The target is a cupin type-2 domain-containing protein from Hyphomicrobiales.

Target sequence: MYTTQLDHSLMRTEYNVLVWRLLEHLPEGLSPAFGASVVELAPGDAVDPHDHQEHELWLLISGRGEFEVDGQVRDVSETTLCYISPHQTHTIRNISEDSALRFISIWWD

Starting binder sequence: SLVSSVELALYAREAVFRGVPRDEVLARLERYRPQFRTPRSRRNFRRLVRLARRAYAEGDAAILEPI

In silico complex, binder last:
């Protein structure tokens, strides 16, 4: 059994937001066929728009956001599951003025 | 192979953040090339090398990992 505590000081700024890369904090020698992160947006922050070849899921953990894929916009909140197809440009903005937005992302080829 | 392109991307991302010299990182990635024996895994490895070069050129480690 392996457990580790992740604290905020371990987050790095990537895509203009705070990120834990989950596999970075696992024991050496694991090679999962997917990647995973936890992402946190302060009030008013947005993920830099981007695309990639990987399939991706976002699951909203807490907060509210304006999710955009290829120009199509949806308001999303806690326990909303988002699927992003390969090469779609995607982003999310935290529409709250006082609360963090958090989601987990999982991607694979 | 026991090493995935995802694991190598994490290595490269950390190396860019730490300022490891580009040619050292690329050389280490190239040592893993023979482990990728299917057409799909070879394509993914070539893409990883391309992204690592771009990350150094632009000073942006984040492009090595999706979110």
């Amino acid at each position: 059994m392996y457990t580790t505590q992740l604290d905020h000081s371990l987050m790095r700024t990537e895509y203009n937001v705070l990120v834990w890369r989950l596999l970075e904090h696992l024991p050496e020698g694991l090679s999962p066929a997917f990647g995973a992160s936890v992402v946190e947006l302060a009030p008013g922050d947005a993920v830099d728009p981007h695309d990639h070849q990987e399939h991706e899921l976002w699951l909203l953990i807490s907060g509210r956001g304006e999710f955009e894929v290829d120009g199509q916009v949806r308001d999303v909140s806690e326990t909303t599951l988002c699927y992003i197809s390969p090469h779609q440009t995607h982003t999310i903005r935290n529409i709250s003025e006082d609360s963090a937005l958090r989601f987990i992302s999982i991607w694979w080829d | 192979s026991l090493v995935s392109s995802v694991e190598l991307a994490l290595y490269a991302r950390e190396a860019v953040f730490r300022g490891v010299p580009r040619d050292e990182v690329l050389a280490r990635l190239e040592r893993y090339r023979p482990q990728f024996r299917t057409p799909r895994s070879r394509r993914n490895f070539r893409r990883l090398v391309r992204l690592a070069r771009r990350a150094y050129a632009e000073g942006d480690a984040a492009i090595l990992e999706p979110i």

Every structure and effect on binding described here is computed rather than measured.

The first mutant, N44R, scores about level with the starting design, which remains the baseline. Asn44, in the binder's third helix, hydrogen-bonds to target Gln53 and Asp109. Arginine could in principle pair with the aspartate, but its position is too uncertain to tell whether it does.

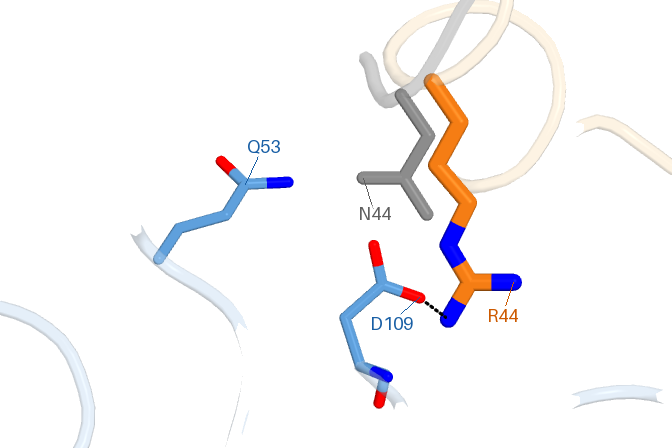
N44R near target Gln53 and Asp109, with the old side chain in gray, the new one in orange and target residues in blue. Here and below, any dashes link polar atoms that lie close in one sampled model; the text goes by what most predictions agree on, which may be fewer bonds.

F17I also leaves predicted binding essentially unchanged and is not kept. Phe17, in the binder's first helix, rests against target Arg12. The isoleucine cannot be placed reliably, but the tie suggests that an aromatic ring is not essential here.

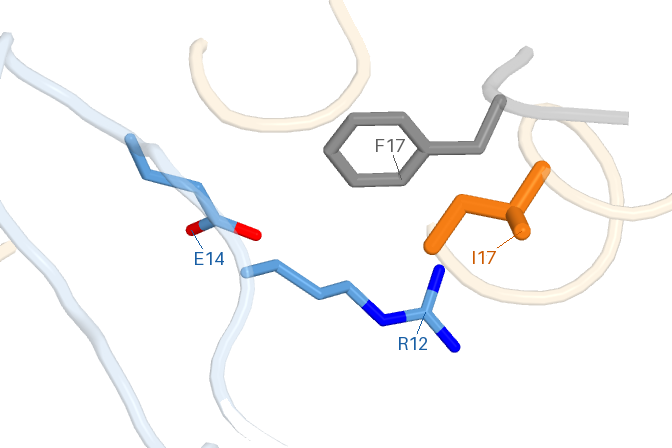
F17I beside target Arg12 and Glu14.

With P66G, the modelled interaction gets weaker. Pro66, in the binder's C-terminal loop, nestles against target His52, Glu54 and Trp107, while its backbone hydrogen-bonds to target Arg21. Glycine's contacts are unresolved, but removing the ring probably sacrifices both packing and rigidity.

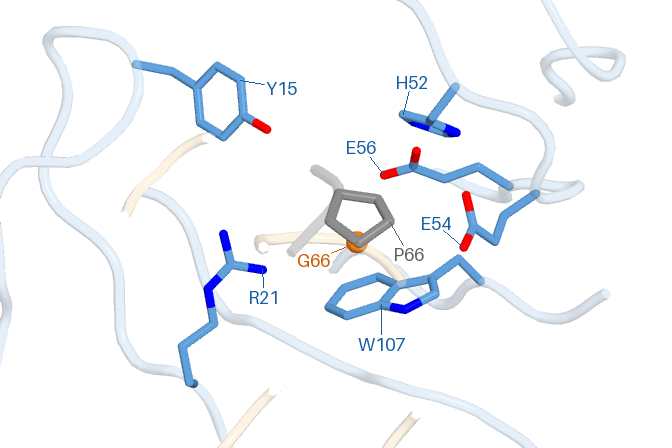
P66G laid onto the baseline's pose, with target Arg21, His52, Glu54 and Trp107.

At the same position, P66S underperforms in silico. No dependable structure shows what serine does, though a small polar side chain seems a poor substitute for proline's ring against target His52 and Trp107. The binder keeps Pro66.

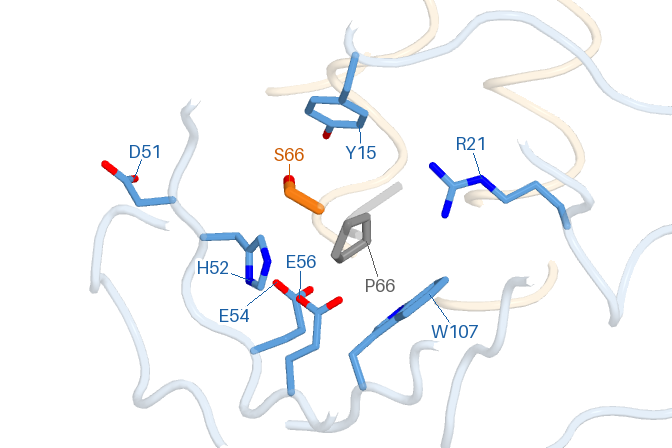
P66S superimposed on the baseline's pose, among target Arg21, His52, Glu54 and Trp107.

R47M is expected to hurt binding. From the third helix, binder Arg47 lies against target Gln53, hydrogen-bonds to it and forms a salt bridge with target Glu54. Wherever methionine settles, it cannot supply a positive charge, which plausibly accounts for the loss.

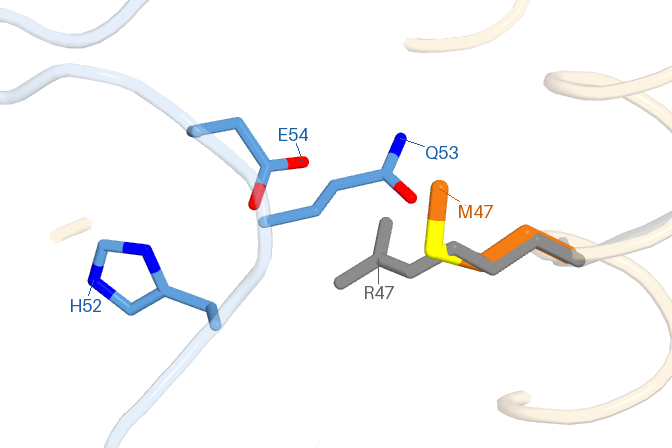
R47M overlaid on the baseline's pose, near target His52, Gln53 and Glu54.

The double mutant E7M+R40Y scores below the baseline. Binder Glu7, in the first helix, hydrogen-bonds to target Ser31, while binder Arg40, in the third, touches target Asp109 and hydrogen-bonds to its backbone. The new contacts are uncertain, and either edit could be responsible.

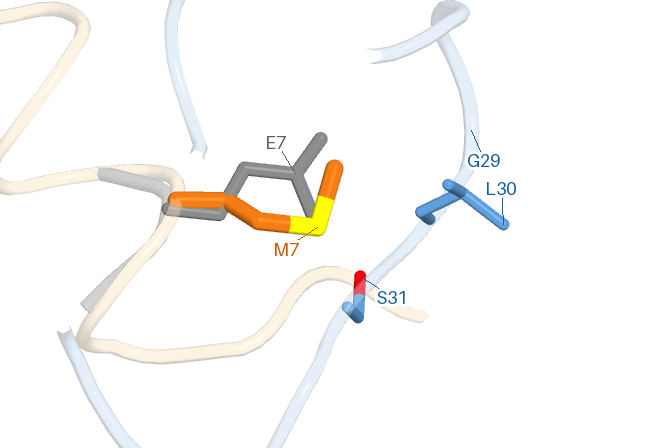
E7M laid onto the baseline's pose, beside target Gly29, Leu30 and Ser31.

F17E+A52V is expected to be a weaker binder. One edit puts an acid in place of the ring that meets target Arg12. The other enlarges binder Ala52, a third-helix residue with no consistent target contact. Without a reliable model of the mutant, the contacts do not explain the decline.

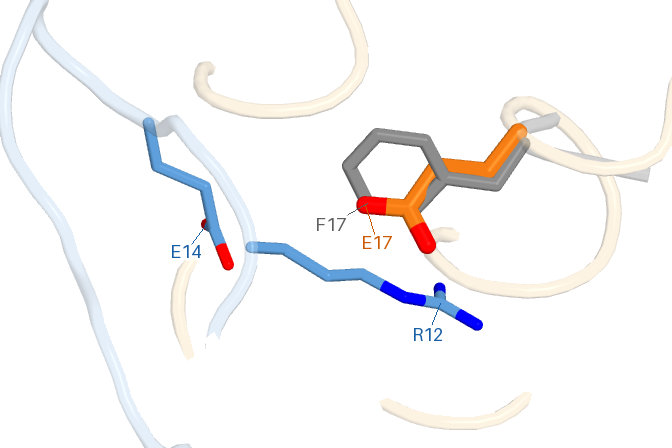
F17E superimposed on the baseline's pose, with target Arg12 and Glu14.

L10S+P66L underperforms in silico. Binder Leu10, in the first helix, makes a hydrophobic contact with target Leu23 that serine would be unlikely to preserve. The mutant also gives up the proline that lies against target Trp107. Both losses could matter, but neither new side chain can be located with confidence.

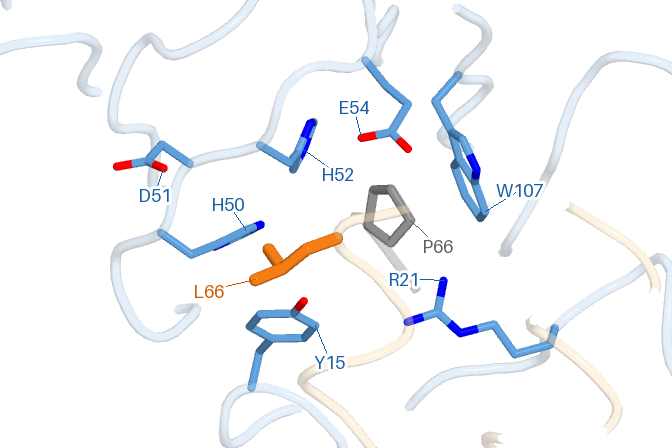
P66L overlaid on the baseline's pose, near target Arg21, His52, Glu54 and Trp107.

I67M is expected neither to help nor to hurt, so the starting design is still the baseline. The binder's terminal Ile67 sits against target Tyr15, Val39 and Val47, with backbone hydrogen bonds to target His50 and His90. Methionine's placement is unclear, but this patch may accept hydrophobic side chains of different shapes.

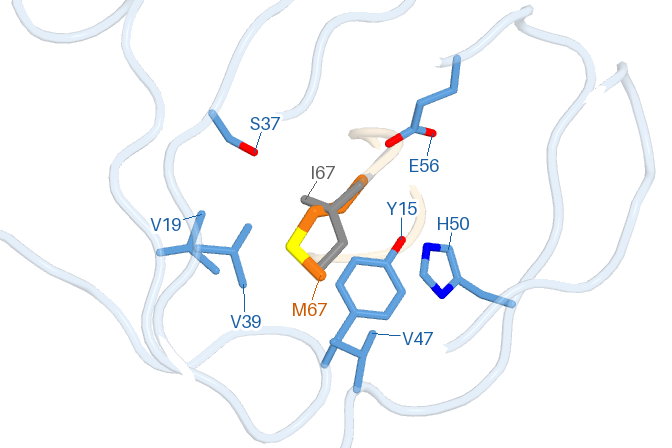
I67M among target Tyr15, Val19, Val39 and Val47.

A9R outperforms the baseline in silico and takes its place. Ala9, in the binder's first helix, has no lasting contact with the target, whereas arginine forms salt bridges with target Glu54 and Asp109 and lies against Trp107. Its length and charge appear well suited to an aromatic surface flanked by acids. Elsewhere, binder Val6 gains contact with target Trp107 and binder Glu65 pairs with target Arg21, while binder Asn44 loses its hydrogen bond to target Gln53.

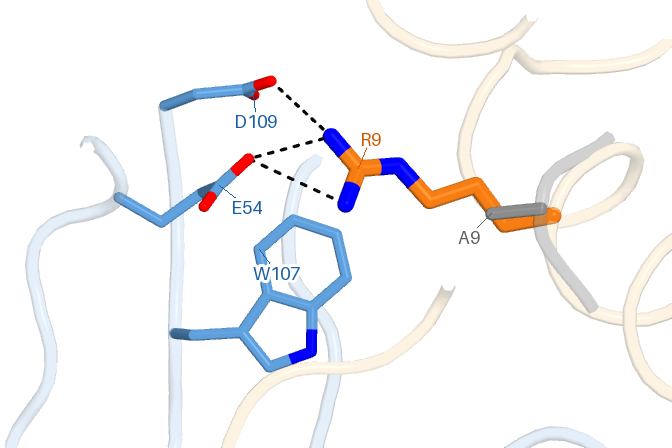
A9R with target Glu54, Trp107 and Asp109.

Added to this baseline, R28V is expected to hurt and is dropped. Arg28, in the binder's second helix, does not consistently touch the target, and the mutant's pose is uncertain, so interface contacts offer no explanation.

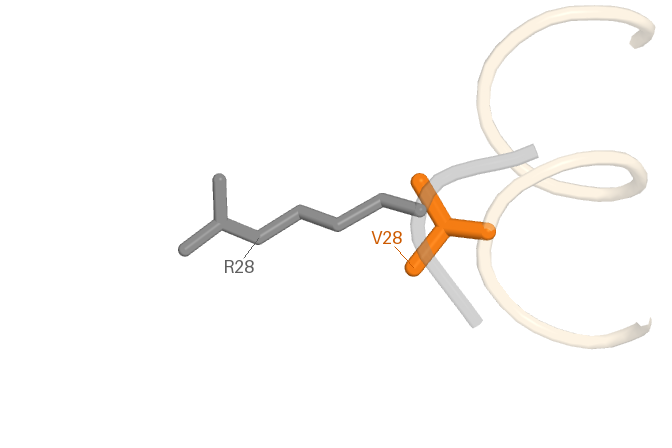
R28V, with no target residue close enough to be drawn.

N44R, now in the presence of binder Arg9, scores above the baseline and is carried forward. In this background, binder Asn44 only grazes target Asp109, while arginine hydrogen-bonds to that residue's backbone. The same edit is neutral in the starting design, perhaps because asparagine there still has hydrogen bonds to lose. An edit's value can depend on the rest of the sequence.

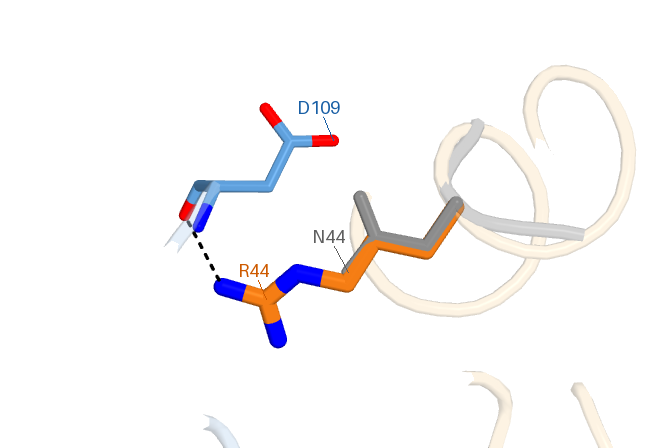
N44R next to target Asp109.

With L10R, the modelled interaction gets much weaker. Binder Leu10 now fits against target Arg21, Leu23 and Glu24, and arginine retains only the Leu23 contact. A charge probably sits poorly between that hydrophobic side chain and the positive Arg21. Other contacts shift too: binder Arg44 gains a salt bridge to target Asp109, but binder Ile67 loses its backbone hydrogen bond to target His50.

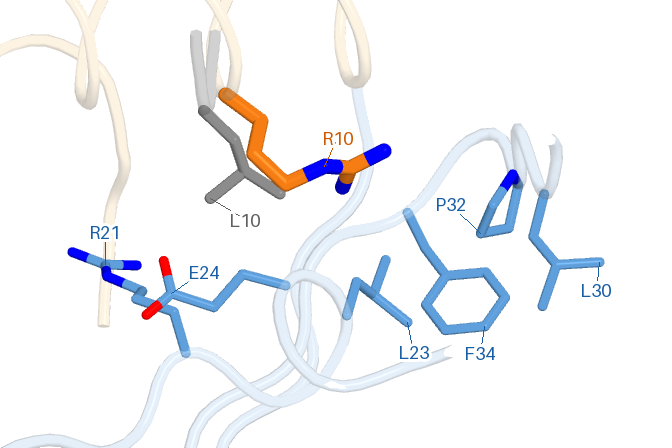
L10R near target Arg21, Leu23 and Glu24.

L10F+E65K scores far below the baseline. Glu65, in the binder's C-terminal loop, forms a salt bridge with target Arg21 and hydrogen-bonds to target Trp107, while its backbone bonds to target Tyr15 and Arg21. Lysine might repel Arg21, and phenylalanine might crowd the site of binder Leu10. Both ideas are tentative, since the edits come together and their geometry is unresolved.

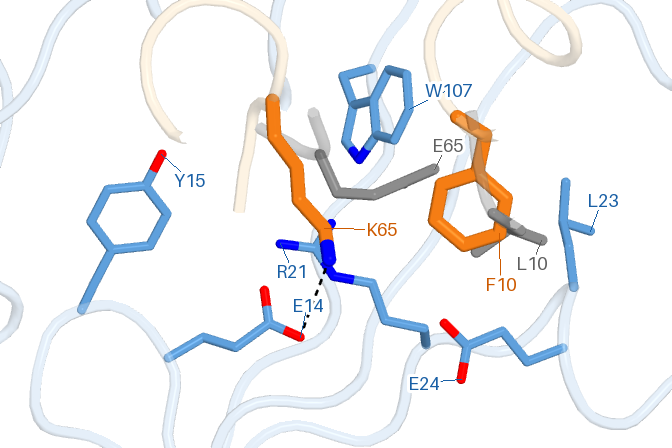
L10F+E65K with target Tyr15, Arg21, Leu23, Glu24 and Trp107.

R44N+A62L is expected to be a much weaker binder. The first edit removes the arginine that bonds to the backbone of target Asp109, undoing an earlier gain. The second enlarges binder Ala62, a loop residue tucked against target Glu14 and Tyr15, with a backbone hydrogen bond to the latter. The size of the drop suggests that leucine's bulk adds a penalty, though no reliable structure confirms this.

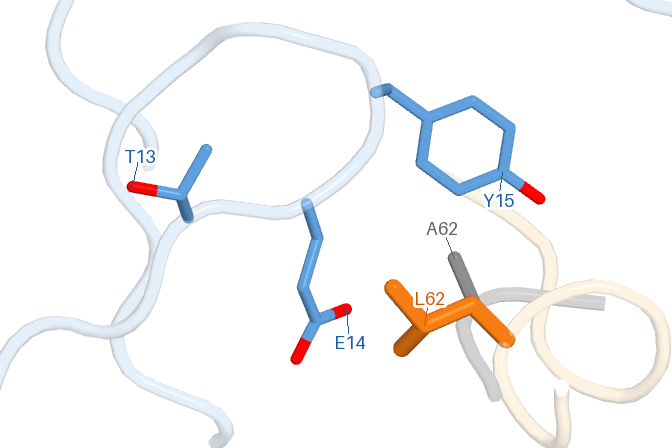
A62L beside target Thr13, Glu14 and Tyr15.

With F17E+E65L, the modelled interaction gets stronger, and both edits are kept. Binder Glu17 forms a salt bridge with target Arg12, replacing phenylalanine's packing against target Arg12 and Glu14. Binder Leu65 gives up glutamate's polar bonds to target Arg21 and Trp107 but rests against both, and keeps the backbone bond to target Tyr15. Nearby, binder Ile67 gains contact with target Val19 and a backbone bond to target Arg21. Charge pairing and nonpolar packing may both contribute, but neither edit is tested alone, and F17E also appears in an earlier mutant that underperforms.

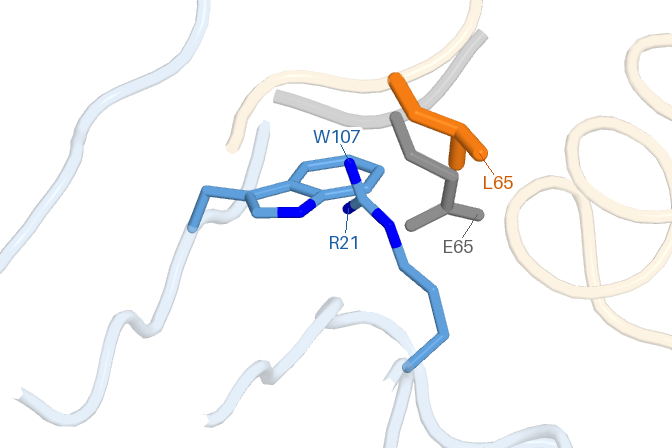
E65L with target Arg21 and Trp107.

The best design of the series carries A9R+F17E+N44R+E65L. It scores far above the starting design, and its interface is predicted with confidence.

Final binder sequence: SLVSSVELRLYAREAVERGVPRDEVLARLERYRPQFRTPRSRRRFRRLVRLARRAYAEGDAAILLPI

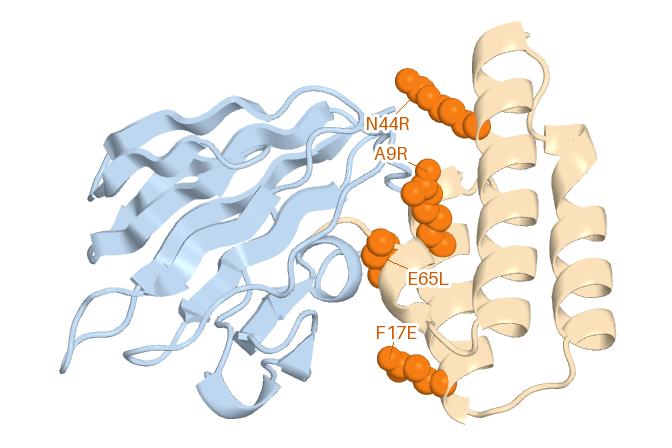
The whole final complex, with the target in pale blue, the binder in pale orange and side chains that differ from the start as orange spheres.

Against this target, the predictions favor a first helix that combines hydrophobic packing with matched charges. Binder Val6 and Leu10 together cover target Leu23, Phe34 and Trp107, and a long, positive side chain at binder position 9 reaches target Glu54 and Trp107. Binder Arg13 pairs with target Glu14 and Glu24, while acids at binder positions 14 and 17 meet target Arg12. On the third helix, the models favor arginine at position 47 for target Gln53 and Glu54 and, once binder Arg9 is present, at position 44 for target Asp109.

In the binder's C-terminal loop, the favored pattern is nonpolar side chains supported by backbone hydrogen bonds: a small Ala62, Leu65 (tested only with Glu17), a rigid Pro66, and isoleucine or perhaps methionine at position 67. The clearest things to avoid in the binder are arginine at position 10, glycine or serine at 66, loss of the charge at 47 and, for reasons the contacts do not reveal, valine at 28. Bulk at position 62, lysine at 65 and serine or phenylalanine at 10 also look unfavorable, though those predictions rest only on paired edits.